The target is a DUF1659 domain-containing protein from an uncultured Phascolarctobacterium species.

Target sequence: MAAEKTLIYRSVSLEVPYSTDGEGNPVCVNRSVGKVNPEATDDVLYEAVTKLATLMDKQPNKIIISEKHELAESL

Starting minibinder sequence: GRKIALWIEMEIPEDDEMLAEDARFLYRLLKDENGNYSVALYIEPENSDEPIDLTGAKDAEEIKERLREAAKNGYKYIIIEIIYDED

This is the structural model for those sequences.
Amino acid sequence: MAAEKTLIYRSVSLEVPYSTDGEGNPVCVNRSVGKVNPEATDDVLYEAVTKLATLMDKQPNKIIISEKHELAESL
Amino acid sequence: GRKIALWIEMEIPEDDEMLAEDARFLYRLLKDENGNYSVALYIEPENSDEPIDLTGAKDAEEIKERLREAAKNGYKYIIIEIIYDED
């Protein structure tokens, strides 16, 4: 019996600057962008999201991907 | 041929400040003449019969008003398609 994973869900969020603490250190929050097509490559996704980020009021420090996989028996 | 590089499914926010932020973002996106973007509002992510096109808005305030009005009429999603040429 063999099993394989299939990517079924991908979403993007951005870590953006929010405030500073009492010592002047930056405090960031994660802001959800939304669900994205799972078929896109990492290179395509990065290029597109960084381009979109230039249009936002706050510039993100990180792009975060959340993924879900289905585990099923392979044929 | 033209392919959809990425589609993004955002929800229309209920919070006024977030709505204003999204409106500014969408206005800047629609003004980007070098981008291959498609933006429309949908009641459901798929099979929406009457998408609302945001093209031609004068400024971000008009987009904000269109988003607010669409939400009153049951629109819930902002769908952005980013298109690229492949071979």
């Amino acid at each position: 019996m063999a099993a394989e994973k299939t990517l079924i869900y991908r979403s993007v969020s951005l870590e953006v600057p929010y405030s500073t603490d009492g010592e002047g250190n930056p405090v960031c929050v994660n802001r959800s962008v939304g669900k994205v097509n799972p078929e896109a490559t990492d290179d395509v996704l990065y290029e597109a999201v960084t381009k979109l980020a230039t249009l936002m009021d706050k510039q993100p420090n990180k792009i975060i991907i959340s993924e879900k996989h289905e585990l099923a028996e392979s044929l | 041929g033209r392919k959809i590089a990425l589609w993004i499914e955002m929800e229309i926010p209920e919070d006024d400040e977030m709505l204003a932020e999204d409106a500014r973002f969408l206005y800047r996106l629609l003004k980007d003449e070098n981008g291959n973007y498609s933006v429309a509002l949908y009641i459901e992510p798929e099979n929406s019969d009457e998408p609302i096109d945001l093209t031609g808005a004068k400024d971000a305030e008009e987009i904000k008003e269109r988003l607010r009005e669409a939400a009153k009429n049951g629109y819930k999603y902002i769908i952005i398609e980013i298109i690229y040429d492949e071979d």

All structures and binding effects described here are predicted by computation, and none is measured in the laboratory.

Round 1 applies E9→Q, F25→M and E86→Y to the starting binder. E9, in the first strand, pairs its backbone with target K35 and rests against that residue. F25, in the helix, covers target L52, L55 and M56, while E86, in the third strand, has no lasting contact. The variant is predicted to be stabilizing for binding and becomes the working design. Q9 keeps the backbone pairing, flexible M25 covers the same hydrophobic patch, and Y86 hydrogen-bonds to target E47. Binder I4, A5 and L29 also gain contacts, so the benefit may be spread across the interface.

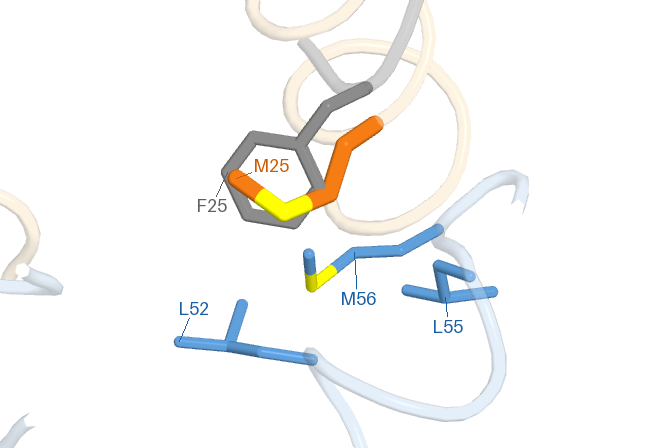
F25→M beside target L52, L55 and M56, with the old side chain in gray, the new one in orange and target residues in blue. These views use one predicted model apiece and draw its polar contacts as dashes; the discussion ignores those that don't recur across predictions.

Round 2 tests I4→E, R28→E, L29→E and D32→F. I4 touches target V44, and the loop residue D32 forms a salt bridge with target K51. In the helix, L29 lies against target L52 and L55, while R28 contacts target L55, hydrogen-bonds to its backbone and bridges to target D57. With these mutations, the complex is expected to form less readily. E4 adds a hydrogen bond to target T41, but E28 loses both polar links, E29 loses target L55, and F32 meets target K51 without a salt bridge. Placing acids along a leucine-rich surface next to an aspartate is a likely cost.

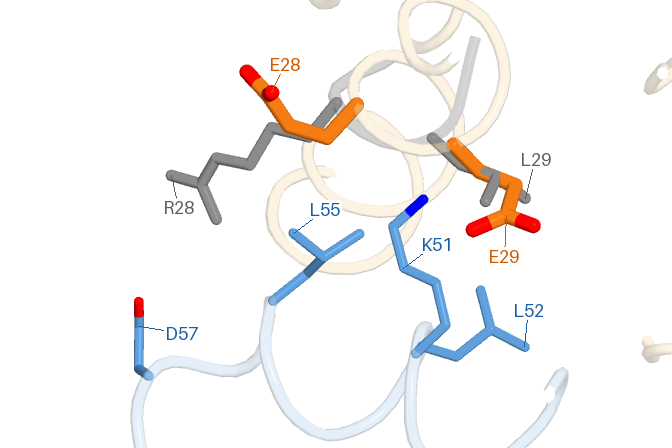
L29→E and R28→E with target K51, L52, L55 and D57.

Round 3 combines W7→F, L29→E and Y37→S. W7 spans target K35, V36 and N37 and pairs its backbone with the last of these. L29 touches target L52 and L55, and Y37, in the second strand, leans on target K51. Predicted binding is weakened relative to the working design. F7 reaches only target N37 and loses the backbone pairing, and S37 leaves the interface. A new salt bridge from E29 to target K51 apparently cannot offset the smaller contact surface.

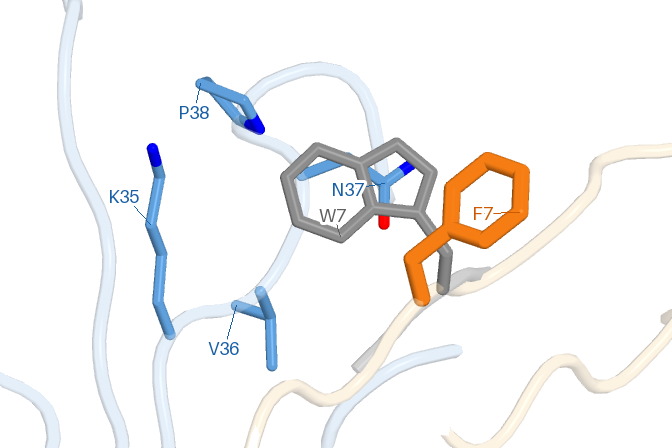
W7→F with target K35, V36, N37 and P38.

Round 4 introduces G1→S, L6→I, Q9→N and D22→Y. G1 is free of the target, L6 touches target L45, Q9 pairs with target K35, and the helix residue D22 bridges to target R31. The computed outcome for target engagement is a loss. I6 shifts to target A40 and V44, N9 keeps the pairing, and Y22 exchanges the salt bridge for a hydrogen bond to the backbone of target S32. These contacts do not single out a cause.

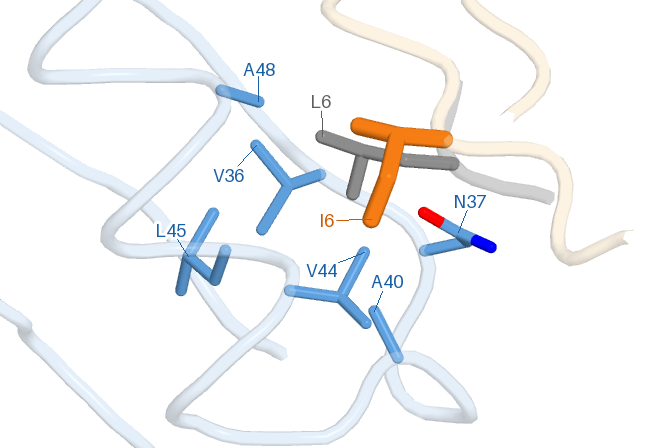
L6→I with target V36, N37, A40, V44, L45 and A48.

Round 5 makes I4→A, I8→L and M18→E. In the first strand, I4 contacts target V44 and I8 contacts target V36, while M18 in the helix only grazes target R31. The variant is predicted to be about neutral for binding, and the working design stays. A4 nearly loses its contact, L8 spreads over target V33, G34 and V36, and E18 remains peripheral. Leucine preserves the size and hydrophobicity of isoleucine, which may suffice in this setting.

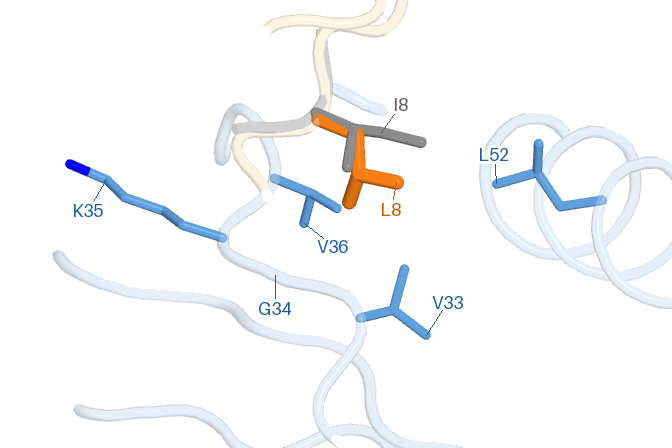
I8→L with target V33, G34, K35, V36 and L52.

Round 6 tests I4→L, I8→T and E21→Q. I4 and I8 lie against target V44 and V36, respectively, and the helix residue E21 sits near the like charge of target D57. The resulting complex is expected to form less readily. Q21 removes that repulsion, but L4 disengages and T8 touches target V33 instead of V36. Binder Y84 and Y86 also lose hydrogen bonds to the target helix. Small, polar threonine is probably a poor match for the nonpolar surface at position 8.

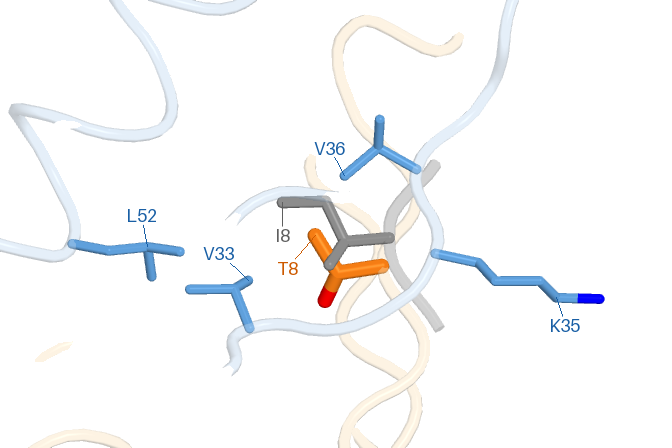
I8→T with target V33, K35, V36 and L52.

Round 7 changes the first strand with I4→E, A5→K and E11→R. I4 touches target V44, A5 makes a backbone hydrogen bond to target N37, and E11 has no stable partner. Predicted binding improves on the working design, and all three mutations are carried forward. E4 and K5 preserve the earlier contacts, R11 brushes target V33, and binder Y86 gains contact with target V44. These modest differences do not clearly explain the gain.

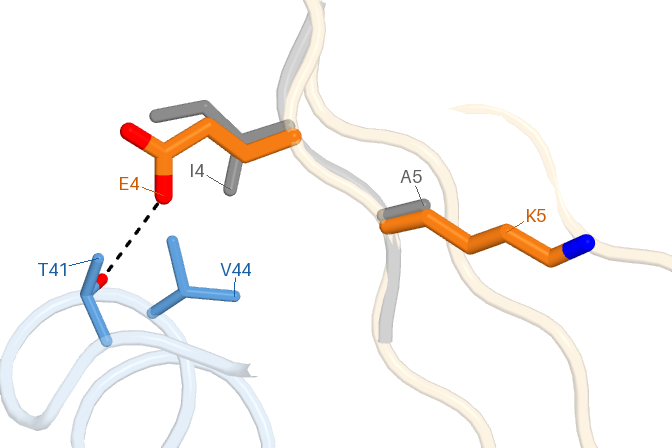
I4→E and A5→K with target T41 and V44.

Round 8 applies L6→R, I8→V and P13→Y. L6 sits loosely among target V36, N37, A40, V44, L45 and A48. I8 contacts target V36, and the loop residue P13 is outside the interface. The computed outcome for engagement is a large loss. The variant cannot be placed reliably on the target, so its contacts are unknown. A long, charged arginine in the mostly nonpolar pocket at position 6 is a plausible cause, perhaps compounded by the shorter valine.

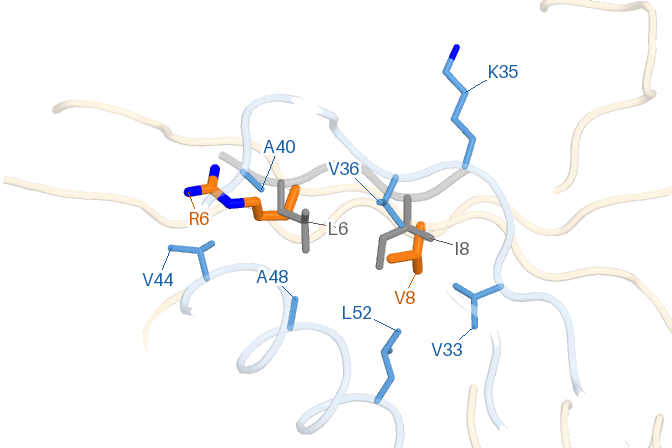
L6→R and I8→V with target V33, K35, V36, A40, V44, A48 and L52.

Round 9 combines I8→A, M18→F and I82→T. I8 rests on target V36, M18 now lies against target R31, and I82 in the third strand skims target A48. The variant is predicted to be strongly destabilizing for binding. Again, no dependable binding arrangement emerges. Alanine and threonine both remove hydrophobic bulk from the binder's strands, which could leave gaps at the interface or loosen the binder's own core.

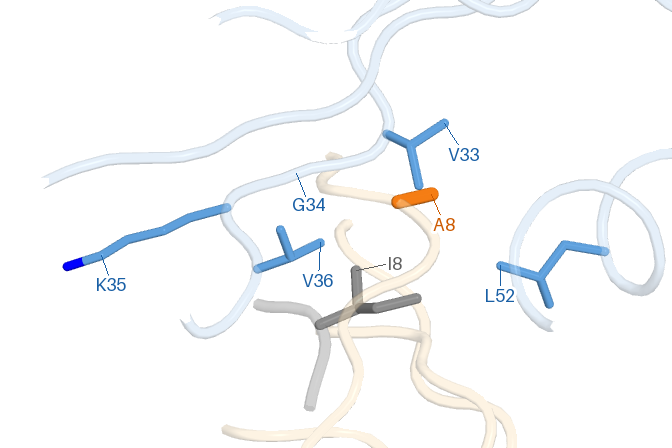
I8→A, with the variant laid onto the earlier design's pose, near target V33, G34, K35, V36 and L52.

Round 10 introduces L6→I, D32→N, Y37→E and I79→V. L6 makes only light contact with its pocket, D32 bridges to target K51, Y37 leans on the same lysine, and I79 in the third strand has no partner. The complex is expected to form more readily, and this variant becomes the working design. I6 settles against target V36, A40, V44, L45 and A48. N32 makes a backbone hydrogen bond to target K51, and E37 takes over the salt bridge despite the nearby like charge of target E47. Binder L29 and I80 gain contacts with target K51 and L52, respectively. A better-filled pocket may contribute, but L6→I also appears in the loss of round 4, so any benefit probably depends on its surroundings.

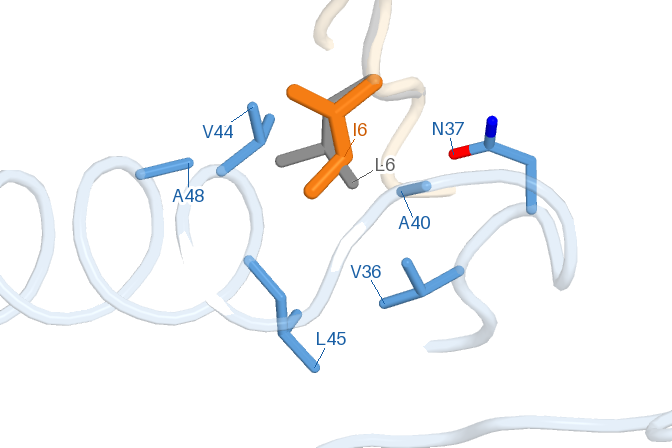
L6→I with target V36, N37, A40, V44, L45 and A48.

Round 11 tests E33→A, S38→I and D59→S. The loop residue E33 just reaches target K51, while S38 in the second strand and D59 in another loop make no lasting contact. Predicted binding is essentially unchanged relative to the working design, which is retained. A33 stays marginal and the other two remain away from the target, consistent with a small role for these positions.

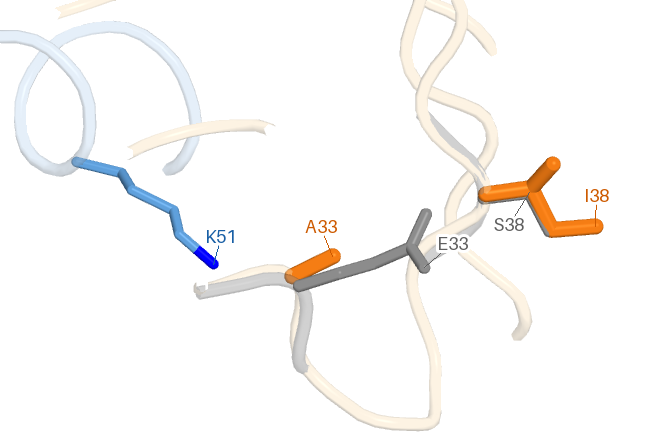
E33→A and S38→I with target K51.

Round 12 makes K5→Y, D22→Y, A23→G and N34→E. K5 hydrogen-bonds through the backbone to target N37, and D22 bridges to target R31. A23 in the helix has no partner, and the loop residue N34 grazes target K51. The computed outcome for engagement is an improvement, and all four mutations enter the working design. Y5 keeps the hydrogen bond, E34 stays peripheral, and neither Y22 nor G23 holds a contact. Binder E21 is no longer close to target D57, which may ease repulsion, but binder R24 loses its salt bridge to that residue. The contacts leave the gain largely unexplained.

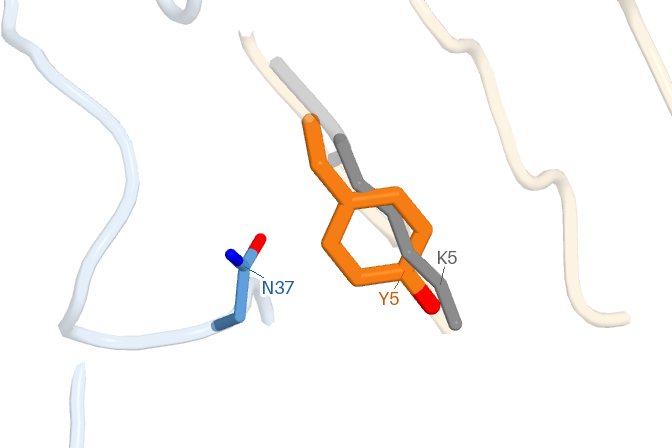
K5→Y with target N37.

Round 13 applies I8→V, E33→D, E37→Q and I80→M. I8 touches target V36, and I80 in the third strand touches target L52. E33 brushes target K51, and E37 bridges to it while lying near target E47. The variant is predicted to be destabilizing for binding. V8 and M80 keep their partners, D33 disengages, and Q37 hydrogen-bonds to target K51. Binder Y5 loses its bond to target N37, and binder L29 loses target L52. Less bulk at position 8 and altered packing around target L52 may be responsible.

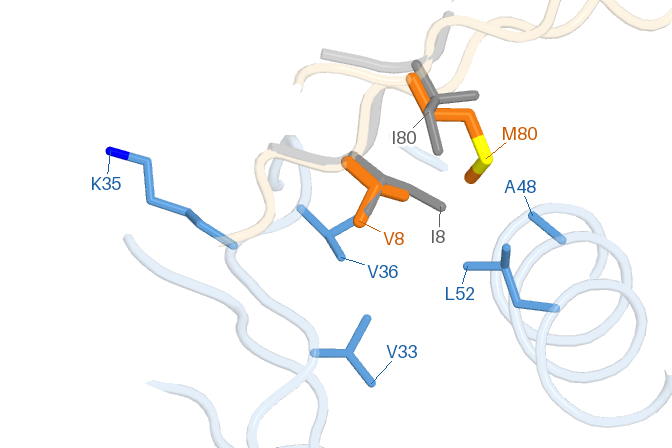
I8→V and I80→M with target V33, K35, V36, A48 and L52.

Round 14 combines I8→T, M10→E and E34→L. I8 and M10, on the same face of the first strand, contact target V36 and V33, respectively, and E34 skims target K51. The complex is expected to form much less readily. T8 touches both valines, E10 turns to target G34 and hydrogen-bonds to target S32, and L34 rests on target K51. Binder N32 loses its bond to that lysine. Polar groups at positions 8 and 10 probably give up more in hydration than they recover against this nonpolar surface.

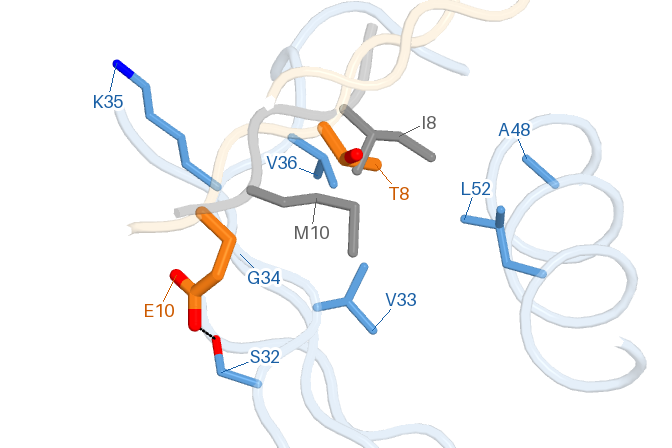
I8→T and M10→E with target S32, V33, G34, K35, V36, A48 and L52.

Round 15 introduces I6→M, I8→L, Q9→D and E34→D. I6 fits among target A40, V44, L45 and A48, and I8 touches target V36. Q9 pairs with target K35, and E34 lies at the edge of target K51. Predicted binding is greatly weakened relative to the working design. M6 gains target V36 but loses target A40 and A48, and L8 extends to target L52. D9 keeps the pairing and D34 bridges to target K51, but binder W7 loses a hydrogen bond to target N37. Replacing two β-branched residues and adding aspartate, which favors strands poorly, may unsettle the first strand.

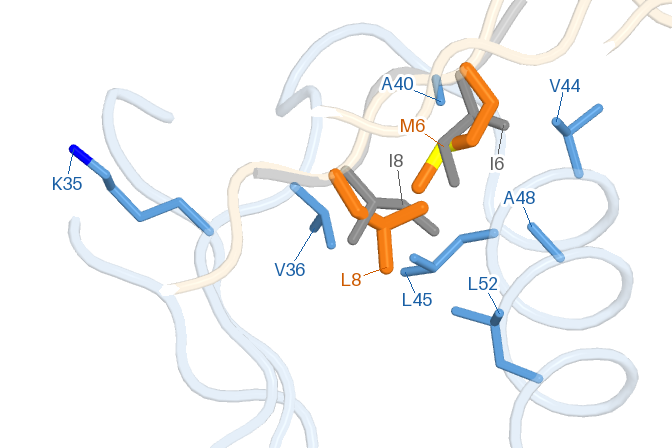
I6→M and I8→L with target K35, V36, A40, V44, L45, A48 and L52.

Round 16 tests Q9→E, E34→N and E37→R. Q9 pairs with target K35, E34 grazes target K51, and E37 lies between the opposite charge of target K51 and the like charge of target E47. The computed outcome for engagement is little or no change, so the working design stands. E9 keeps the pairing and adds contact with target K35, N34 disengages, and R37 faces the like charge of target K51. Binder R28 loses its bridge to target D57, and binder L29 loses target K51 and L52. That these losses are tolerated suggests the two salt bridges are not essential.

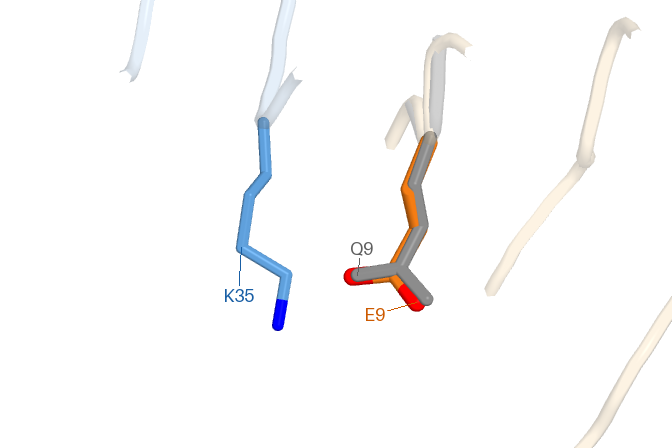
Q9→E with target K35.

Round 17 makes I8→L, E21→D, E33→A and Y84→T. I8 contacts target V36, E21 now bridges to target K58, and E33 brushes target K51. Y84, in the third strand, covers target V44 and E47. The variant is predicted to be strongly destabilizing for binding. L8 keeps its contact, D21 loses the bridge and sits near target D57, and A33 and T84 make no lasting contact. Binder N32 also loses its bond to target K51. Because I8→L and E33→A each appear in a neutral round, the missing aromatic ring and the shortened acid are the likelier causes.

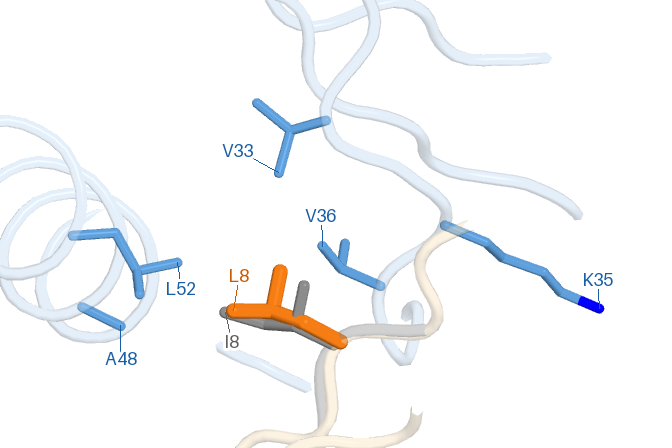
I8→L with target V33, K35, V36, A48 and L52.

Round 18 applies E4→I, I6→D and Q9→E. E4 hydrogen-bonds to target T41 and touches target V44, I6 fills the pocket of target A40, V44, L45 and A48, and Q9 pairs with target K35. The complex is expected to form far less readily. No trustworthy bound structure is obtained. Since I4 and E9 both occur in earlier designs that engage the target, the likeliest cause is the aspartate charge in a hydrophobic pocket.

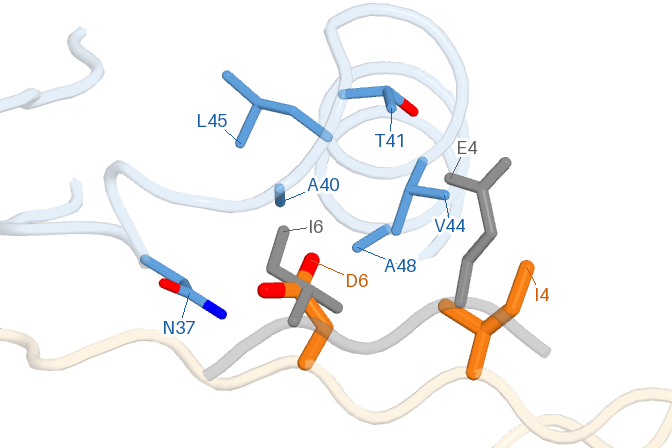
I6→D and E4→I with target N37, A40, T41, V44, L45 and A48.

The best design overall is that of round 12, which also builds on rounds 1, 7 and 10. It is predicted to bind far better than the starting binder, with a confidently modelled interface.

Final sequence: GRKEYIWIQMRIPEDDEMLAEYGRMLYRLLKNEEGNESVALYIEPENSDEPIDLTGAKDAEEIKERLREAAKNGYKYIVIEIIYDYD

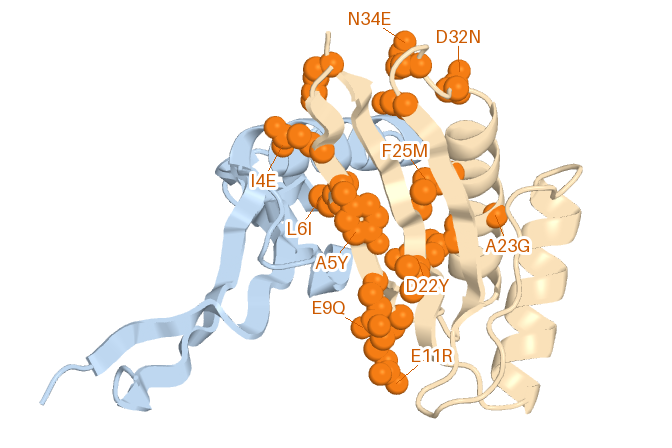
The whole final complex, with the target in pale blue, the binder in pale orange and side chains that differ from the start as orange spheres.

The predictions favor a binder whose first strand pairs with target K35 and N37 through positions 9 and 7, with tryptophan at 7 covering that stretch and hydrophobic side chains at 6, 8 and 10. Isoleucine at 6 fills the pocket of target A40, V44, L45 and A48, isoleucine at 8 meets target V36, and methionine at 10 meets target V33. Every variant with a charge at 6, or a smaller or polar residue at 8, fares worse. Leucine at 8 appears in one neutral variant and two large losses.

Along the target helix, the predictions favor nonpolar M25, L29 and I80 over target L52, L55 and M56, and tyrosines at 84 and 86 beside target V44 and E47. Polar residues suit the rim, where binder E4, E21, R28, N32 and E37 meet target T41, K58, D57 and K51, although individual salt bridges appear dispensable. Because mutations always come in groups, each preference is an inference. The changes to avoid are charges facing the hydrophobic surfaces, including acids at 10 and 29, and reductions in the bulk of W7, I8 or Y84.